# Minibinder variants against phycobiliprotein ApcE

The target is the PBS-linker domain of phycobiliprotein ApcE from *Galdieria sulphuraria*.

Target sequence: DLQGLTLPQTYFLSSSTQFKYAMKPNLSVEEKNEIIRAAYRQVFERDIVKAYSLSLTKMESRVKIGQISMKEFIRALGKSSLYRKEFFDSFSNSRVVELAFRHFLGRGISSLEEFQKYFAIVSQEGLGGLVDTLINSKEYSDYFGEETVPYLRSLGEEAQECRNWGVQIKLFNYSARFQK

Starting binder: MSFEWKVFQIIFEAFAIFMMMFLLSARKNPSPEENKEKLKIVKKMFLLVIRVDIKKEIKRRKQ

Predicted complex (target, then binder):
């Protein structure tokens, strides 16, 4: 059965029990395309069927040939007109911060101080400033480096853990269900 | 969505964020005096945040 042989090499690299997508120069075209699709799913929360934007198509080609890092590709996605239209223009800045943390750091906001900092950034510098601040952070570099696609990180048990949905998870644990 | 419903959504989203974060903080540090002062600060920040977010929505609807 050839299905096991067609899986990306990165599928089995994680010792932390989480699958990670990392761009590498020696990957096949199909493996690189899978990594790109993972990036689109993480940042846009959906598959992107043939980018209509010339800038997305150009950036795809650049990251596949190694001209830019995955980190720079992710930055371009967050600064794209598509991201702005889908996740910024029709949302409050409070919601934008919450979404951006999920998309670029793979976790929820972990404290009020953290929320205030990033709310101020998006309100004063806009979406571009928010995206840059998240991607340039030490946390981004520590978890994803230059070539790993951001992913939803393991949920911790403490509300103050900066790498998970601690605060939102604690609230859900006390609530029986979500109000529609 | 009507403006009135969008404003309610903005307020509710901010309230959920601030209340959840305040309640979790209060459980970790159960000093009544400190929590009382934190609540004053949280109320002030909440009002600022919803003012900014409602202003953004007003501006969006005028464009």
């Amino acid at each position: 059965d050839l299905q096991g042989l067609t899986l990306p090499q990165t599928y089995f690299l994680s010792s932390s029990t989480q699958f990670k997508y990392a761009m590498k120069p020696n990957l096949s075209v199909e493996e690189k395309n899978e990594i790109i699709r993972a990036a689109y799913r993480q940042v846009f929360e959906r598959d992107i069927v043939k980018a209509y934007s010339l800038s997305l198509t150009k950036m795809e080609s650049r990251v596949k040939i190694g001209q830019i890092s995955m980190k720079e590709f992710i930055r371009a996605l967050g600064k794209s007109s598509l991201y702005r239209k889908e996740f910024f223009d029709s949302f409050s800045n409070s919601r934008v911060v919450e979404l951006a943390f999920r998309h670029f750091l793979g976790r929820g906001i972990s404290s009020l101080e953290e929320f205030q900092k990033y709310f101020a950034i998006v309100s004063q510098e806009g979406l571009g400033g928010l995206v840059d601040t998240l991607i340039n952070s030490k946390e981004y570099s520590d978890y994803f480096g230059e070539e790993t696609v951001p992913y939803l990180r393991s949920l911790g048990e403490e509300a103050q853990e900066c790498r998970n949905w601690g605060v939102q998870i604690k609230l859900f644990n006390y609530s029986a269900r979500f109000q529609k | 969505m009507s403006f009135e419903w969008k404003v309610f959504q903005i307020i509710f989203e901010a309230f959920a964020i601030f209340m959840m974060m305040f309640l979790l903080s209060a459980r970790k540090n159960p000093s009544p005096e400190e929590n009382k002062e934190k609540l004053k600060i949280v109320k002030k920040m909440f009002l600022l945040v919803i003012r900014v977010d409602i202003k953004k929505e007003i501006k969006r609807r005028k464009q």

Every structure and every effect on binding described here comes from computation, not from an experiment.

## Step 1

What does changing the binder's K to T at position 28 do?

The mutation is predicted to be neutral, so the starting design remains the incumbent. K28, in helix 1, rests against target Q160. Threonine keeps that contact and adds target A159, suggesting that lysine's charge matters little here.

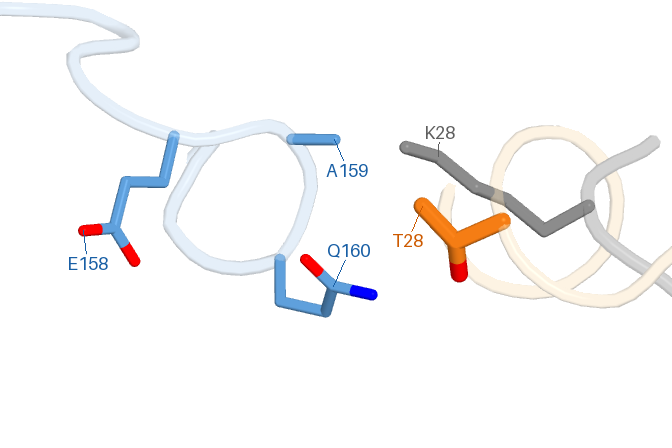
K to T at position 28 beside target E158, A159 and Q160, with the old side chain gray, the new one orange and target residues blue. Dashes in these pictures mark polar contacts in a single prediction; some don't hold up in repeat predictions, and the text doesn't count them.

## Step 2

How does the binder fare with I to M at position 10, M to F at 21 and V to F at 42?

The set is expected to hurt. M10 only grazes the target, and F42, in helix 2, settles against target L112. F21 gains target S110 but loses F115, perhaps because a rigid ring fits less well than methionine. Binder D53 also loses its hydrogen bond to the target's S94 backbone.

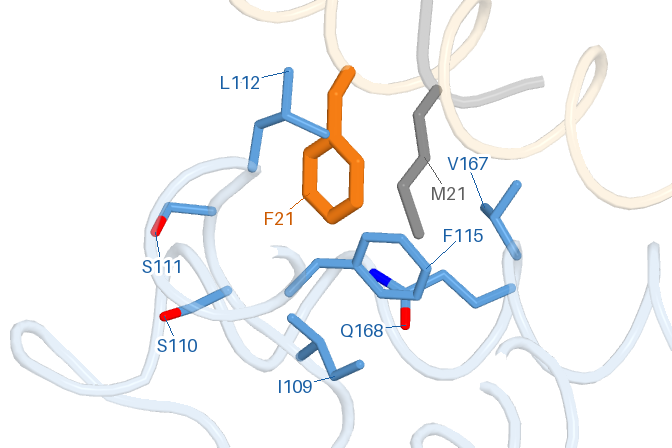
M to F at position 21, with target I109, S110, S111, L112 and F115.

## Step 3

What follows from L to Y at position 24, D to L at 53 and R to T at 60?

The combination is predicted to be strongly deleterious, and no reliable binding pose emerges. Binder L24 and R60 only brush the target, whereas D53, in helix 2, hydrogen-bonds to the backbone of target N93 and S94 and to the S94 side chain. Leucine cannot make these bonds, making it the likeliest cause.

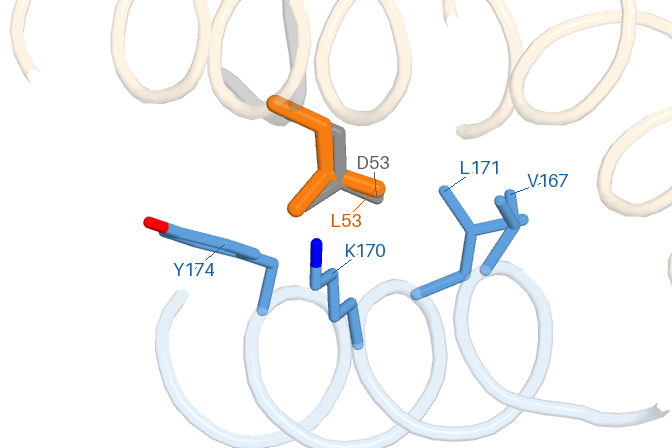
D to L at position 53, with the old binder overlaid on the new pose beside target V167, K170, L171 and Y174.

## Step 4

What about I to H at position 10, K to L at 56 and R to H at 60?

These are expected to hurt badly, leaving the binder's placement uncertain. Of the replaced residues, only K56 is closely engaged, hydrogen-bonding to target N93 and the backbone of F88 and F91. Losing its amino group plausibly does most of the damage.

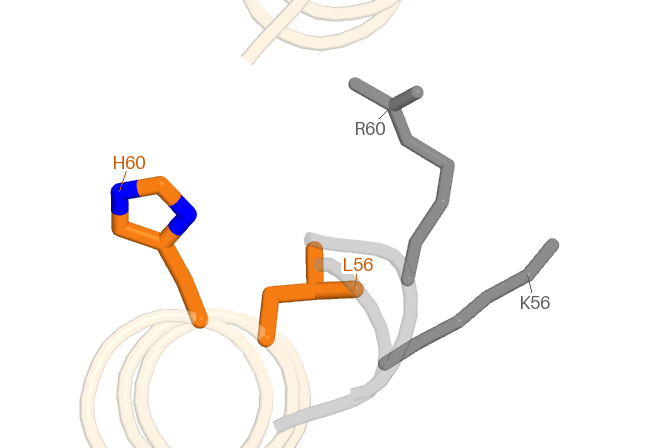
K to L at position 56 and R to H at 60, with the old binder overlaid on the new pose.

## Step 5

What is the effect of I to Y at position 17, F to Y at 18 and K to H at 28?

The predicted effect is severely deleterious, with no dependable pose. In the incumbent, I17 and F18 both lie against target F115, and F18 also meets target L112. Tyrosines may bring too much bulk and polarity to this hydrophobic patch.

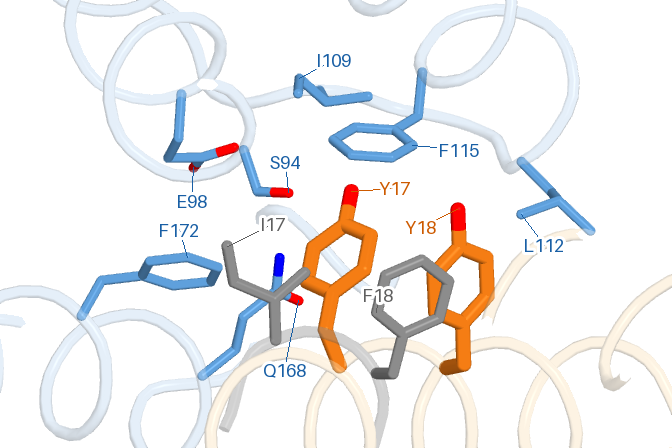
I to Y at position 17 and F to Y at 18, with target S94, E98, L112 and F115.

## Step 6

How do M to L at position 20, M to F at 45 and D to T at 53 compare with the incumbent?

They are expected to hurt greatly, and the complex cannot be modelled with confidence. Binder M20 has no consistent partner, while M45 touches target L112 and Q116. Uncharged, branched threonine probably cannot reproduce the hydrogen bonds of D53, though F45 may contribute too.

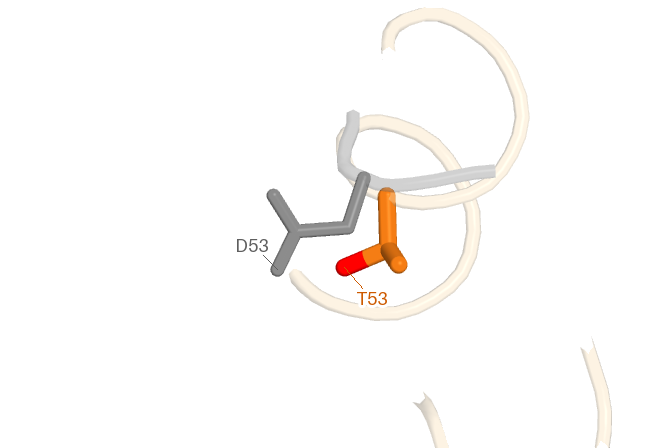
D to T at position 53, with the old binder superimposed on the new pose.

## Step 7

What happens with E to D at position 13, V to A at 49 and D to N at 53?

The trio is predicted to be highly deleterious and gives no trustworthy pose. It shortens E13, which hydrogen-bonds to target S92, trims V49, which sits against target F115 and F119, and neutralizes D53. Even asparagine may be a poor substitute for that aspartate, but the effects cannot be separated.

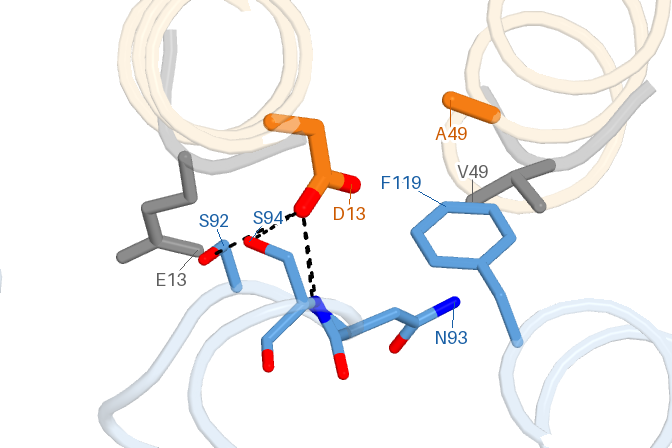
E to D at position 13 and V to A at 49, with the old binder overlaid on the new pose near target S92, N93, S94 and F119.

## Step 8

What do K to L at position 6, M to I at 21 and V to I at 49 do together?

They are expected to hurt severely, with no settled pose. Leucine cannot replace the hydrogen bond from binder K6 to the target's S90 backbone, and the isoleucines may disturb packing around target F115.

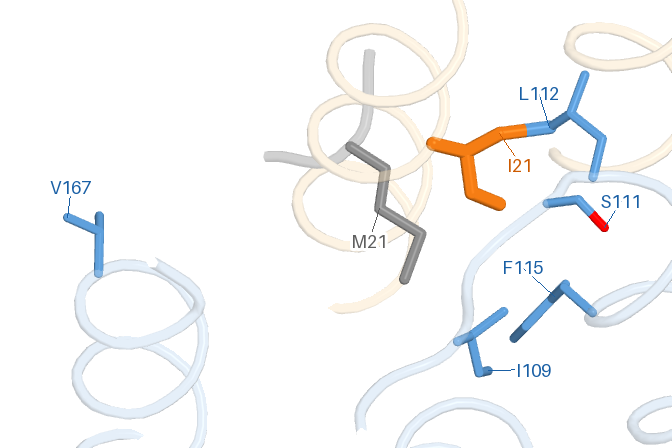
M to I at position 21, with target I109, S111, L112 and F115.

## Step 9

What if M to I at position 21 and V to I at 49 come with R to L at 27 instead?

This set is predicted to be deleterious. L27 has no steady partner, and I49 keeps valine's contacts. I21 loses target I109 and F115, possibly because branching near the backbone limits its reach. The milder loss than in step 8 suggests that K6 is useful, although position 27 also differs.

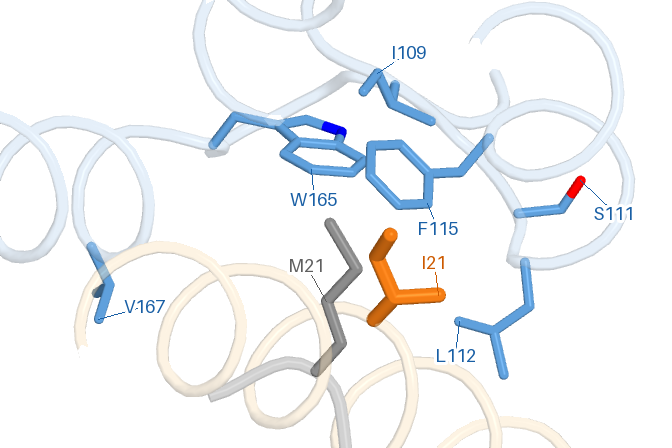
M to I at position 21, with target I109, S111, L112, F115 and W165.

## Step 10

Where do F to V at position 18, M to Y at 20 and K to S at 56 leave the design?

They are expected to hurt substantially. The smaller V18 keeps target L112 but loses F115, and S56 retains none of lysine's contacts, presumably being too short. Y20 hydrogen-bonds to the target's N164 backbone and meets V167 and Q168, apparently without making up the loss.

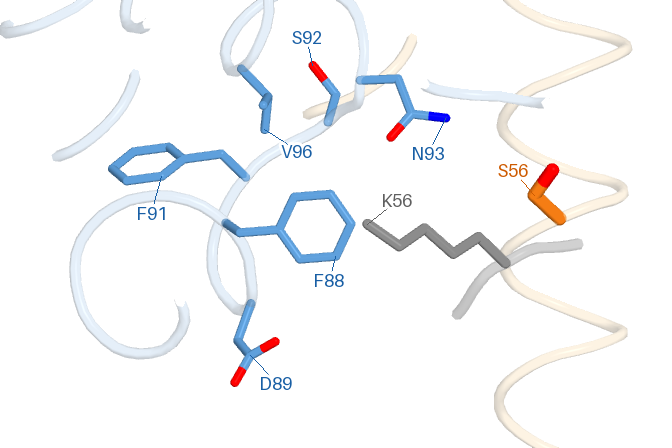
K to S at position 56, with target F88, F91 and N93.

## Step 11

What comes of I to L at position 17, V to I at 49 and K to F at 56?

The result is predicted to be strongly deleterious, and the binder finds no convincing pose. The first two mutations preserve hydrophobic character near target F115. Phenylalanine removes the hydrogen-bonding group of K56, making it the main suspect.

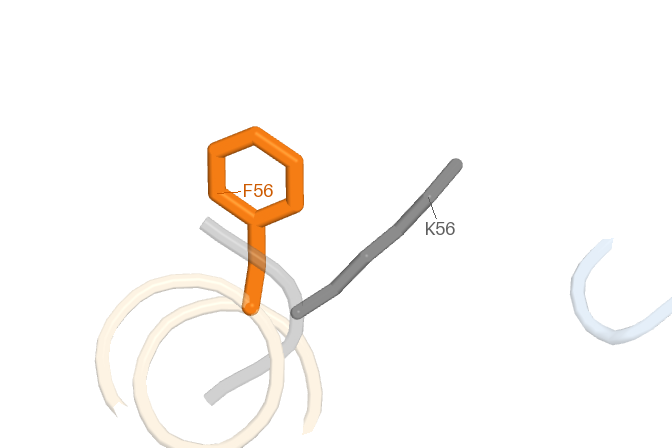
K to F at position 56, with the old binder laid over the new pose.

## Step 12

How does the design respond to W to E at position 5, M to L at 21 and I to K at 41?

The set is predicted to be beneficial and becomes the incumbent. L21 keeps target I109, S111, L112 and F115 and adds S110, suggesting a snugger fit. Binder I10 and I17 gain target S92 and S94, respectively, while E13 loses its hydrogen bond. Positions 5 and 41 make no steady target contact before or after, but charged residues may suit them better, so leucine cannot take sole credit.

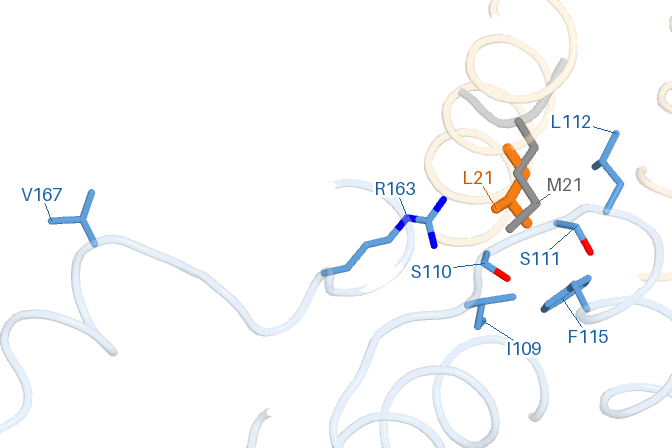
M to L at position 21, with target I109, S110, S111, L112 and F115.

## Step 13

What does I to F at position 17 do alone?

It is expected to hurt greatly. F17 still touches target F115 but trades S94 for W165, and the pose shifts. Binder K6 loses its bond to target S90, and L21 loses target I109. The ring seems too large for the space isoleucine fills.

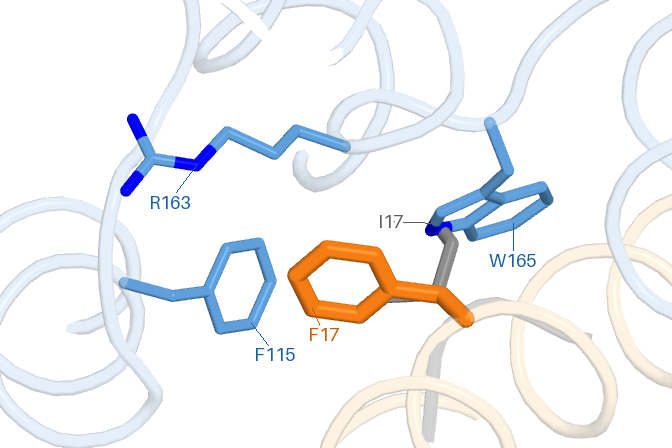
I to F at position 17, with the old binder overlaid on the new pose beside target F115, R163 and W165.

## Step 14

What results from E to D at position 13, F to L at 18 and M to R at 20?

The set is expected to help slightly and is carried forward. R20 forms a salt bridge with target E98, where methionine had no steady partner. L18 keeps target F115 but gives up L112, and D13 only skims target R95. The charge pair could explain the gain, but it is not tested alone.

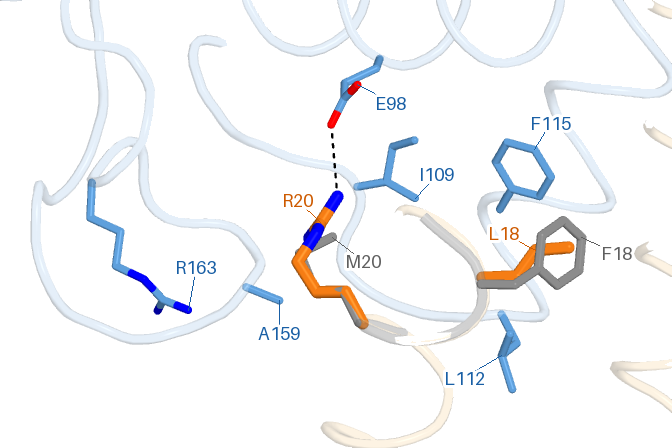
M to R at position 20 and F to L at 18, with target E98, I109, L112 and F115.

## Step 15

What is the effect of R to Y at position 20?

It is predicted to be neutral, so the incumbent keeps R20. Tyrosine exchanges the salt bridge for packing against target V167, while binder F12 and D13 pick up target W165. Either these contacts compensate or the salt bridge contributes little.

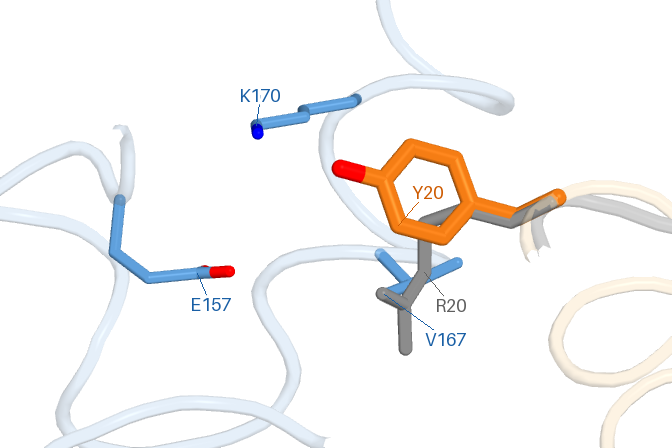
R to Y at position 20, with the old binder overlaid on the new pose near target E157, V167 and K170.

## Step 16

How does A to R at position 16 fare?

It is predicted to be slightly beneficial and joins the incumbent. Alanine has no steady contact, whereas the long arginine forms a salt bridge with target E98. Binder R20 gives up that partner and hydrogen-bonds to the target's I109 backbone. Repulsion between R16 and nearby target R95 may limit the gain.

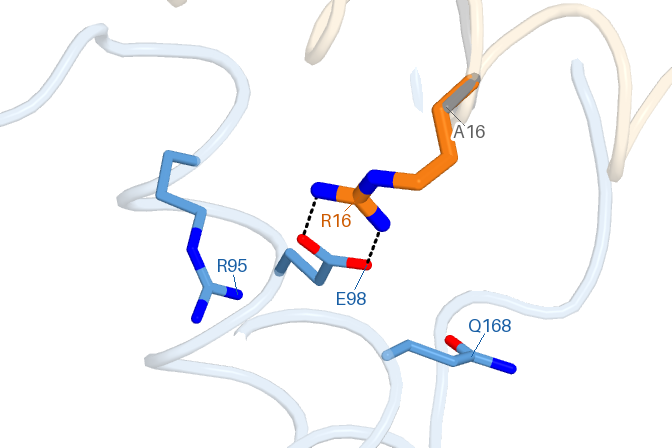
A to R at position 16, with the old binder overlaid on the new pose beside target R95, E98 and Q168.

## What the target wants

The best design combines steps 12, 14 and 16 and is predicted to bind far better than the start.

Final sequence: MSFEEKVFQIIFDAFRILMRLFLLSARKNPSPEENKEKLKKVKKMFLLVIRVDIKKEIKRRKQ

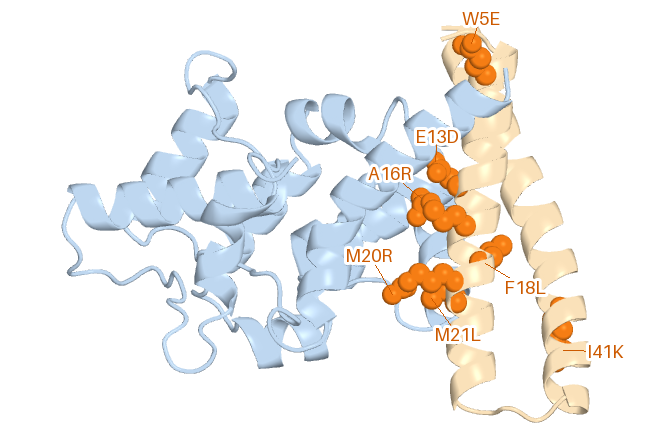
The final complex, with the target pale blue, the binder pale orange and side chains that differ from the start as orange spheres.

The predictions favor keeping binder D53 and K56, which hydrogen-bond to the target's F88–S94 stretch, and probably K6 as well. Every variant replacing one of them fares far worse, though always alongside other mutations.

Around target F115 and F119, they favor medium-sized aliphatic side chains: binder I17, L18, L21, V49 and V52. Phenylalanine at 17 is the clearest thing to avoid, while phenylalanine and isoleucine at 21 appear only in losing combinations.

More modestly, they favor positive charge near the target's acidic residues. In the final model, binder R16 pairs with target E98 and binder R20 with target E161, although tyrosine at 20 does about as well when tried.